Client: What surface does this antibody Fv cover on beta-L-arabinobiosidase (hypBA2) from Bifidobacterium longum subsp. longum?

The target, possibly one domain of the enzyme, is: TNVDSASKSTTNVAKDADVTGTTYAEKDTNYPAKNAVDGKTVMESFWGTKGSENKTDTLNIKFKDGKQKIDDIRLYFYQSSSSQTISGYAEPANYKLEYQKDDGTWAPIADQVRTPNYAGANYNRIQFTPVETTTIRVTFTPQAGMAVGVKEIEAYNT

The starting Fv is: VH: QVQLVQSGAEVKKPGASVKVSCKAFGYTFTSYFMHWVRQAPGQGLEWVGWIHPNSGNTNYAQKFQGRVTMTRDTSISTAYMELSRLRSDDTAVYYCARIWNAYDAFDIWGQGTMVTVSS VL: DIQMTQSPSSVSASVGDRVTIACRASESISSDLNWYQQRPGKAPQLLIYAASRLQSGVPSRFSGSGSGTDFTLTINSLQPEDFATYYCQQQWTGPYTFGGGTKLEIK

Predicted starting complex, target first:
């Protein structure tokens, strides 16, 4: 059968998502949480946590079109370079993925396969046992002395 | 077979330094952070810190800040932990362990390196 | 830093017994808790991750449960090879911290 092709989607359901509930939003218009869901992975469009005194910060993604089935999340991080970029950013030391259940409580996303295993400087693909949800959230632990910049988060049903 | 193989036991005097090595086999070294955990005789596990295998960035537990240095040599898939100004209470088995980042679980451990600090 | 408290510190039990070990976190860690088994003279080995998931090769007599701050490890029908020290470890945020351990001894 063509079950694999029938179940695949090229639609990023996180694009233009409601990011209300995101902890620490940069006040500078260059780094607001909406930059993580605007469909752009360019260096100047990211959600940035520089200045946050929180031990972790959480990006909250409520899908524009309501409940979606997803099994694939892609995370794009911003990393500062020595001479040409905004300073103080590096990929997180760790990130945690959760989805919101129908009763409003949160559960970890199960059976994750991460590529790469640790947060890569730019592109990260996380494949997992499908969930149906309206909302995902990602909690980031920064590397010591660094802030986290998220250029984009995407979600797919592949 | 995936494994971590550590350098042999060390006997040191107070004030000296020790450098423990941890060589990775059977997996891509640069795909996993390396952590170090120690265990004093008859005691529990104490996290020392981690090293990012590609960038070389480190994060150390506060009590070791200023005395521990973690490095790596990616060409030989080897991580190192150096502890300076040793005291008798640094006597412990030192483990390297790689981390499975989806669950921050130490899924592979080295065999341990006993470091004894005595006058 | 999140402190992890294990109880009891030691347990005497016989082969075939059911044993339960508790671990409490100083603040909620959701289900981000791992358990390790350390046999005498050996390195620790991952036993359970994400509070309740068994690592590959771990016998089904081991189980984990809990969320938030209170977690348990249960061993049903204890076997001779299970006499070891058990550690919990929180994975919610760095620095990662371990419980003080529970030594399981033969009665």
């Amino acid at each position: 059968t063509n079950v694999d092709s029938a179940s695949k989607s090229t639609t990023n359901v996180a694009k233009d998502a409601d990011v209300t509930g995101t902890t620490y939003a940069e006040k500078d218009t260059n780094y607001p949480a909406k930059n993580a869901v605007d469909g752009k992975t360019v260096m100047e469009s990211f959600w940035g946590t520089k200045g946050s005194e929180n031990k972790t910060d959480t990006l909250n993604i409520k899908f524009k079109d309501g409940k979606q089935k997803i099994d694939d999340i892609r995370l794009y991080f911003y990393q500062s370079s020595s001479s040409q970029t905004i300073s103080g950013y590096a990929e997180p030391a760790n990130y945690k993925l959760e989805y919101q259940k129908d009763d409003g409580t949160w559960a970890p996303i199960a059976d994750q396969v991460r590529t790469p295993n640790y947060a890569g400087a730019n592109y990260n693909r996380i494949q997992f046992t499908p969930v149906e949800t309206t909302t995902i959230r990602v909690t980031f632990t920064p590397q010591a002395g660094m802030a986290v910049g998220v250029k984009e988060i995407e979600a797919y049903n592949t | 077979q995936v494994q971590l193989v550590q350098s042999g036991a060390e006997v040191k005097k107070p004030g000296a330094s020790v450098k423990v090595s941890c060589k990775a086999f059977g997996y891509t070294f640069t795909s996993y952070f390396m952590h170090w955990v120690r265990q004093a005789p008859g005691q529990g596990l104490e996290w020392v810190g981690w090293i990012h295998p590609n960038s070389g960035n480190t994060n150390y537990a506060q009590k070791f800040q200023g005395r521990v240095t973690m490095t790596r040599d990616t060409s030989i898939s080897t991580a190192y932990m150096e502890l300076s100004r040793l005291r008798s209470d640094d006597t412990a088995v030192y483990y390297c362990a790689r981390i499975w980042n989806a669950y921050d679980a130490f899924d592979i451990w080295g065999q341990g390196t006993m470091v004894t600090v005595s006058s | 830093d999140i402190q992890m408290t294990q109880s009891p510190s030691s347990v005497s039990a016989s082969v075939g017994d059911r044993v339960t070990i508790a671990c409490r976190a100083s603040e909620s860690i959701s289900s981000d808790l791992n358990w390790y088994q350390q046999r005498p003279g050996k390195a620790p080995q991952l036993l359970i991750y994400a509070a309740s998931r068994l690592q590959s090769g771990v016998p089904s007599r081991f189980s984990g449960s809990g969320s938030g701050t209170d977690f348990t490890l249960t061993i049903n029908s204890l076997q001779p090879e299970d006499f070891a020290t058990y550690y919990c470890q929180q994975q919610w945020t760095g620095p990662y911290t371990f419980g003080g351990g529970t030594k399981l001894e033969i009665k």

Consultant: It covers a patch of strands and adjoining loops. The heavy chain gathers around target N117 and Y118, and both chains meet target K96. All structures and binding effects here are computed, and none has been checked by experiment. Numbering is sequential along each chain. I label antibody residues heavy or light; unlabelled ones belong to the target. Each design is compared with the incumbent, the best so far.

Client: With heavy Y32→T, is binding tightened or loosened?

Consultant: Greatly loosened, by the prediction, so the start remains the incumbent. This CDR-H1 tyrosine rests against N117, which threonine may be too short to reach. The variant has no reliable modelled arrangement, so its contacts are unknown.

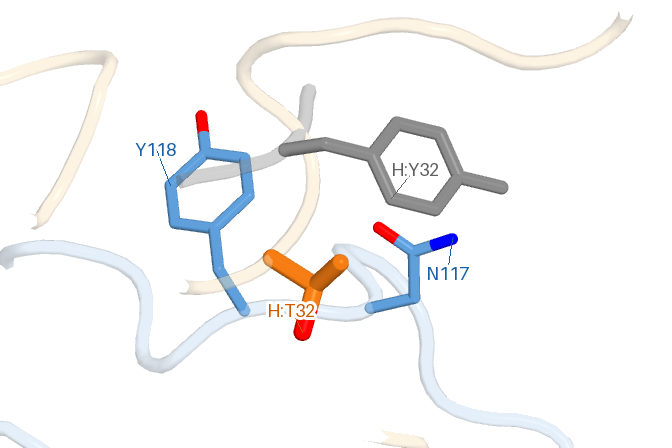
Heavy Y32→T near target N117 and Y118, with the old side chain gray, the new one orange and target residues blue. Each close-up shows one of several predicted models, with close polar atoms joined by dashes; only those that persist from model to model count as bonds in the text.

Client: Verdict on light Q91→S?

Consultant: Predicted to be beneficial, and it becomes the incumbent. Either residue at this CDR-L3 position makes a backbone hydrogen bond to K96, but neighbouring light W92 now lies against that lysine too. The smaller side chain probably leaves the loop room to settle.

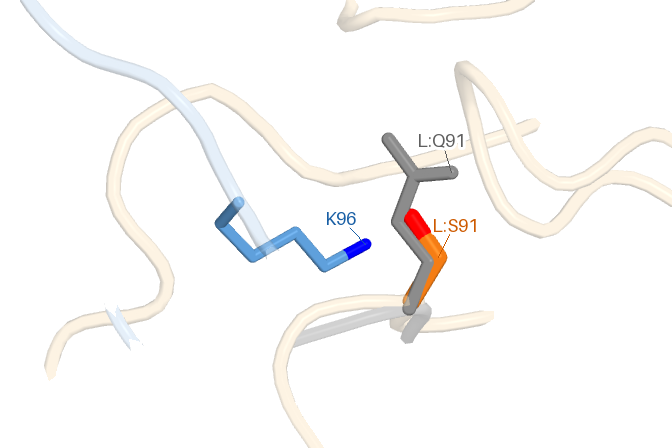
Light Q91→S beside target K96.

Client: So if I introduce light D32→W, does binding go down?

Consultant: No, predicted binding rises sharply, and the replacement is kept. In the incumbent, this CDR-L1 aspartate only leans on K96. Tryptophan spans K96, E98 and P108 and hydrogen-bonds to E98. Its broad ring and NH donor seem well suited to a proline and an acid lying close together. Heavy CDR-H3 also gains contacts with I109 and Q112, though heavy-chain hydrogen bonds to N94 and Q143 go.

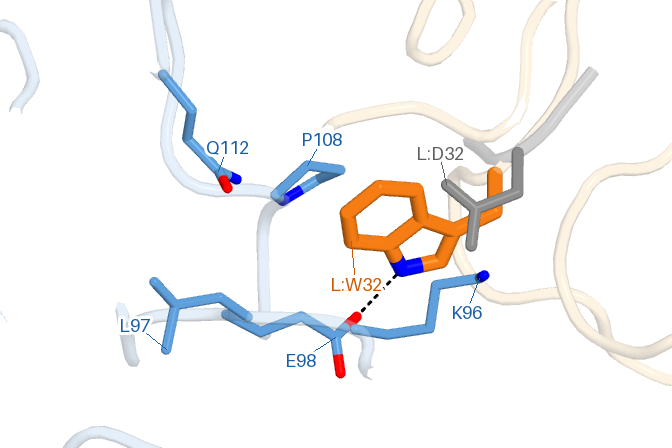
Light D32→W among target K96, E98 and P108.

Client: Does heavy Y103→N tighten binding or loosen it?

Consultant: It loosens it severely in the model, so tyrosine stays. From CDR-H3, the tyrosine hydrogen-bonds to the backbone of I109, D111 and Q112 and lies against A110 and Q112. Asparagine reaches only A110, and nearby backbone bonds to R114 and N117 disappear. Polarity alone apparently cannot replace the ring's reach.

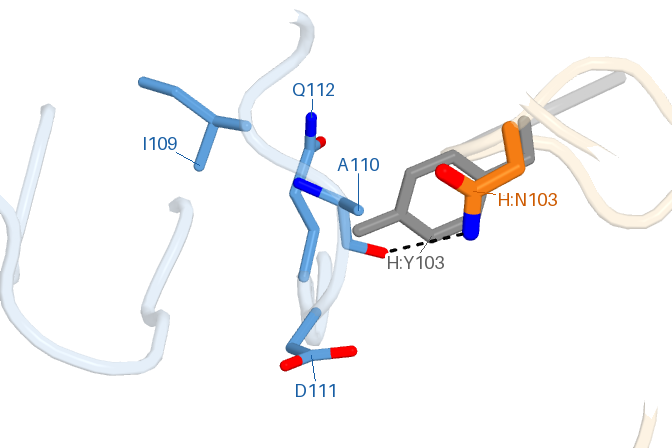
Heavy Y103→N along target I109, A110, D111 and Q112.

Client: Your verdict on heavy T30→M?

Consultant: Neutral, as computed, so the incumbent stands. This CDR-H1 position bonds to Y118 through its backbone either way, which may be why the side chain matters little. An added backbone bond from heavy A102 to R114 brings no evident benefit.

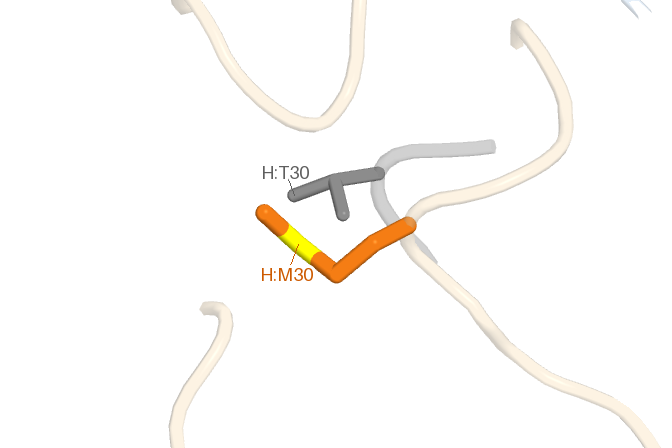
Heavy T30→M, with no target residue close enough to draw.

Client: If I put in light G94→W, does binding drop?

Consultant: No, it is predicted to hold steady, and the design is set aside. The CDR-L3 glycine just grazes K55. Tryptophan makes a backbone bond there and covers T141. The heavy chain gains bonds to N94 and Q143 but loses others to R114 and N117, so the changes may cancel.

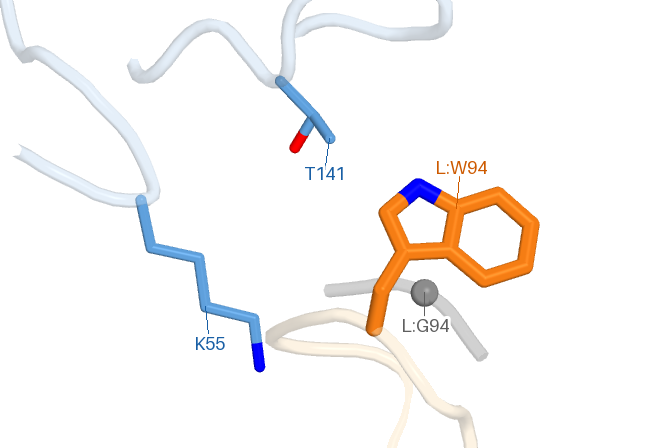
Light G94→W near target K55 and T141.

Client: And with light G94→Y, is binding tighter or looser?

Consultant: Slightly tighter, by the look of the model, making this the incumbent. Where glycine offers almost nothing, tyrosine makes the same K55 and T141 contacts as tryptophan and adds a hydrogen bond to N94. Its hydroxyl may tip the balance, since heavy-chain backbone bonds to R114 and N117 are again lost.

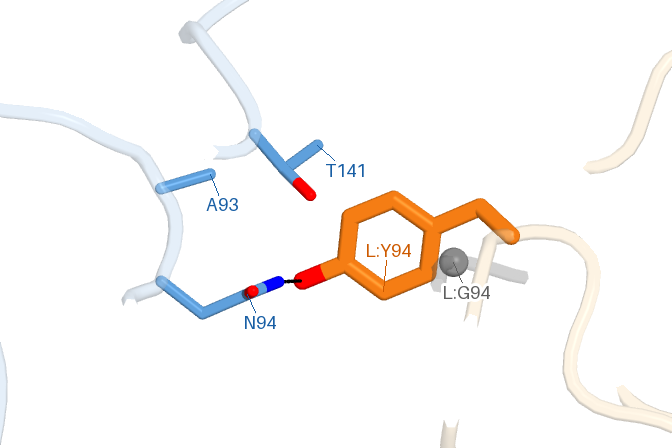
Light G94→Y beside target A93, N94 and T141.

Client: What is the verdict on heavy N101→Q?

Consultant: Neutral in the prediction, and it is not kept. The CDR-H3 asparagine hydrogen-bonds to N117 and sits against both N117 and Y118. The longer glutamine keeps Y118 but bonds to the backbone of A93 instead. Salt bridges from heavy D104 to K96 and light R53 to D111 vanish, without apparent net cost.

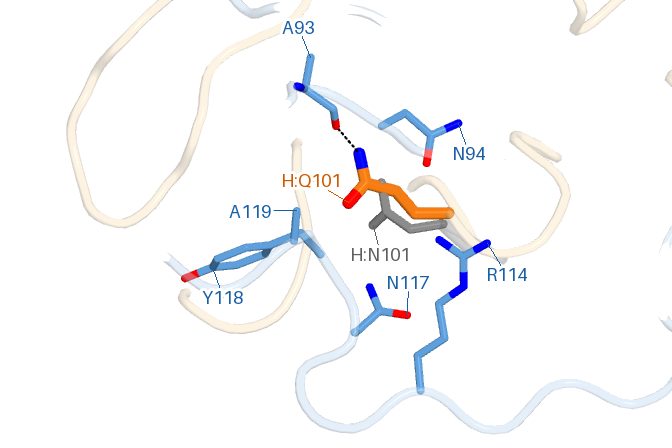
Heavy N101→Q among target A93, N117 and Y118.

Client: Does binding go down with heavy N101→F?

Consultant: No, modelled binding stays level, so the incumbent remains. Phenylalanine gives up the N117 hydrogen bond, still touches N117 and Y118, and adds packing and a backbone bond at N94. Heavy T30 and heavy S31 lose their backbone bonds to the target, perhaps offsetting that gain.

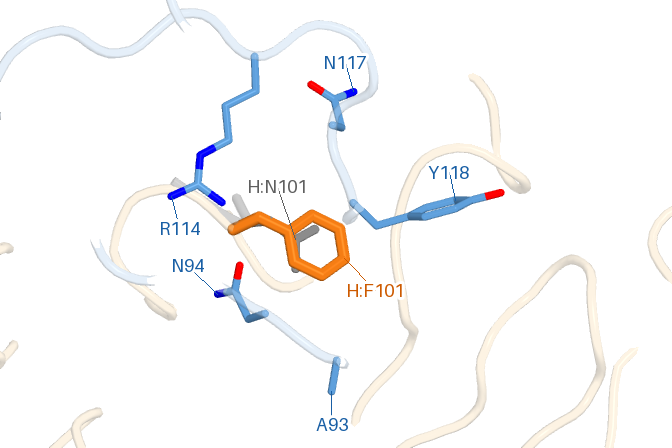
Heavy N101→F among target N94, N117 and Y118.

Client: With light S31→Y, is the hold tightened or loosened?

Consultant: Loosened, the prediction says, so serine stays. This CDR-L1 serine touches P108, while tyrosine spreads over W106, A107 and P108. However, light W32 loses its bond to E98, light A50 leaves P108, and light R53 loses its salt bridge to D111. The extra bulk seems to displace useful neighbours.

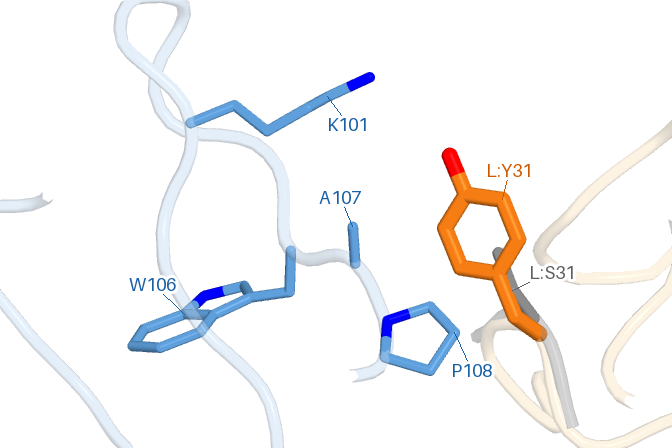
Light S31→Y against target W106, A107 and P108.

Client: Verdict on heavy N101→H?

Consultant: Slightly beneficial, as modelled, and it is carried forward. Histidine stays against N117 and Y118, trading asparagine's N117 hydrogen bond for a backbone bond to R114. Heavy S31 also loses its bond to N117. A compact polar ring may fit well here, but the contacts do not clearly explain the edge.

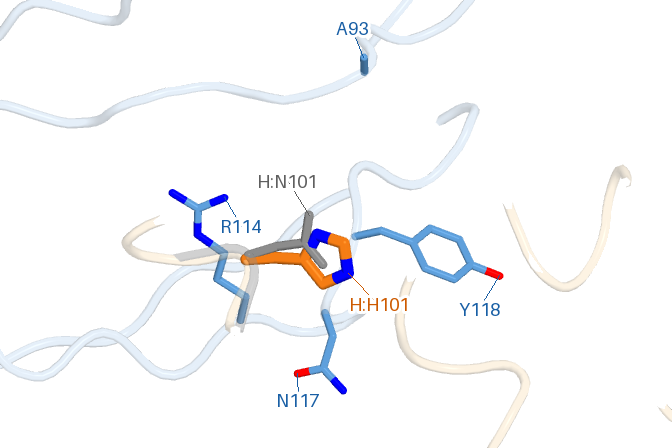
Heavy N101→H among target R114, N117 and Y118.

Client: So if I introduce light Y94→S, does binding fall?

Consultant: Yes, it is expected to drop, so tyrosine is retained. Serine preserves the backbone bond to K55 but loses the N94 bond and the T141 contact, and light Y96 releases N94 too. New heavy-chain bonds to N94 apparently fail to compensate, suggesting that the tyrosine side chain itself matters.

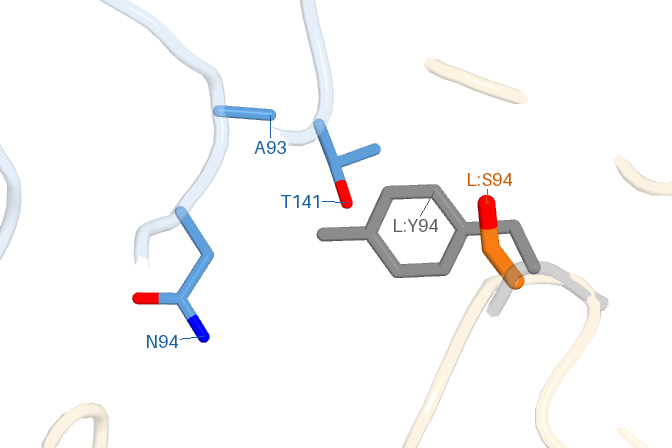
Light Y94→S beside target A93, N94 and T141.

Client: Is binding tightened or loosened by light S91→E?

Consultant: Loosened, going by the model, and the incumbent stands. Glutamate keeps the backbone bond to K96 and presses against it, yet forms no salt bridge. Across the interface, heavy T30, Y32 and P53 lose contacts with the target's N117 and Y118. Since glutamine also trails serine, this position probably prefers something small.

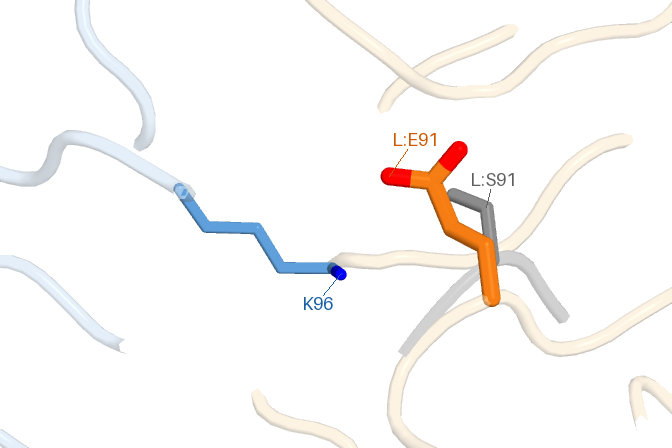
Light S91→E beside target K96.

Client: And the verdict on heavy H52→L?

Consultant: Predicted neutral, so it is not adopted. Both residues at this CDR-H2 position lie against Y118, so leucine seems an adequate stand-in. Heavy T30 and heavy P53 lose touch with Y118 and heavy W50 with A93, while heavy Y103 picks up A110.

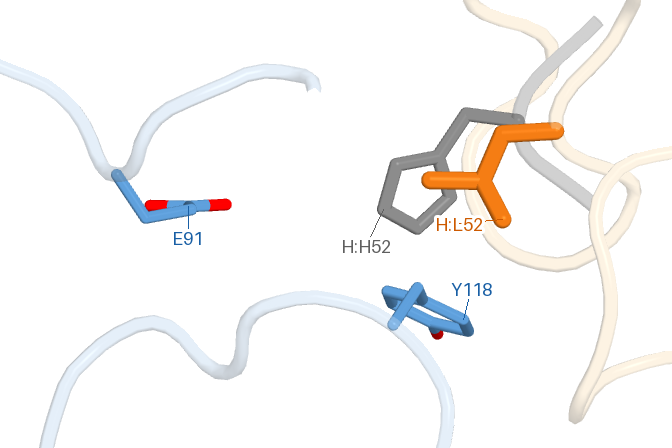
Heavy H52→L near target E91 and Y118.

Client: Which design ranks highest overall?

Consultant: The one combining light Q91→S, light D32→W, light G94→Y and heavy N101→H. It is predicted to bind far better than the start, with a confidently modelled interface.

Its sequence is: VH: QVQLVQSGAEVKKPGASVKVSCKAFGYTFTSYFMHWVRQAPGQGLEWVGWIHPNSGNTNYAQKFQGRVTMTRDTSISTAYMELSRLRSDDTAVYYCARIWHAYDAFDIWGQGTMVTVSS VL: DIQMTQSPSSVSASVGDRVTIACRASESISSWLNWYQQRPGKAPQLLIYAASRLQSGVPSRFSGSGSGTDFTLTINSLQPEDFATYYCQQSWTYPYTFGGGTKLEIK

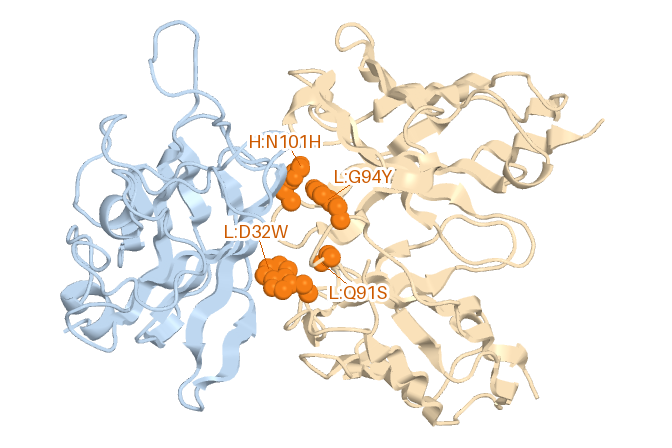
The final complex, with the target pale blue, the binder pale orange and side chains that differ from the start as orange spheres.

Client: What does this target want from a binder?

Consultant: The predictions favor tryptophan at light 32, across K96, E98 and P108, which gives the largest gain. They also strongly favor keeping tyrosine at heavy 103, for the backbone from I109 to Q112, and at heavy 32, against N117. Light 91 does best with a small serine. Tyrosine at light 94, reaching N94 and T141, and histidine at heavy 101, against N117 and Y118, each add a little. Heavy 30 and heavy 52 tolerate the replacements tried.

They argue against swapping those tyrosines for short polar residues, placing a long side chain at light 91, or crowding light 31 with a large ring. Extra contact seems to pay only when it outweighs what the rest of the interface gives up.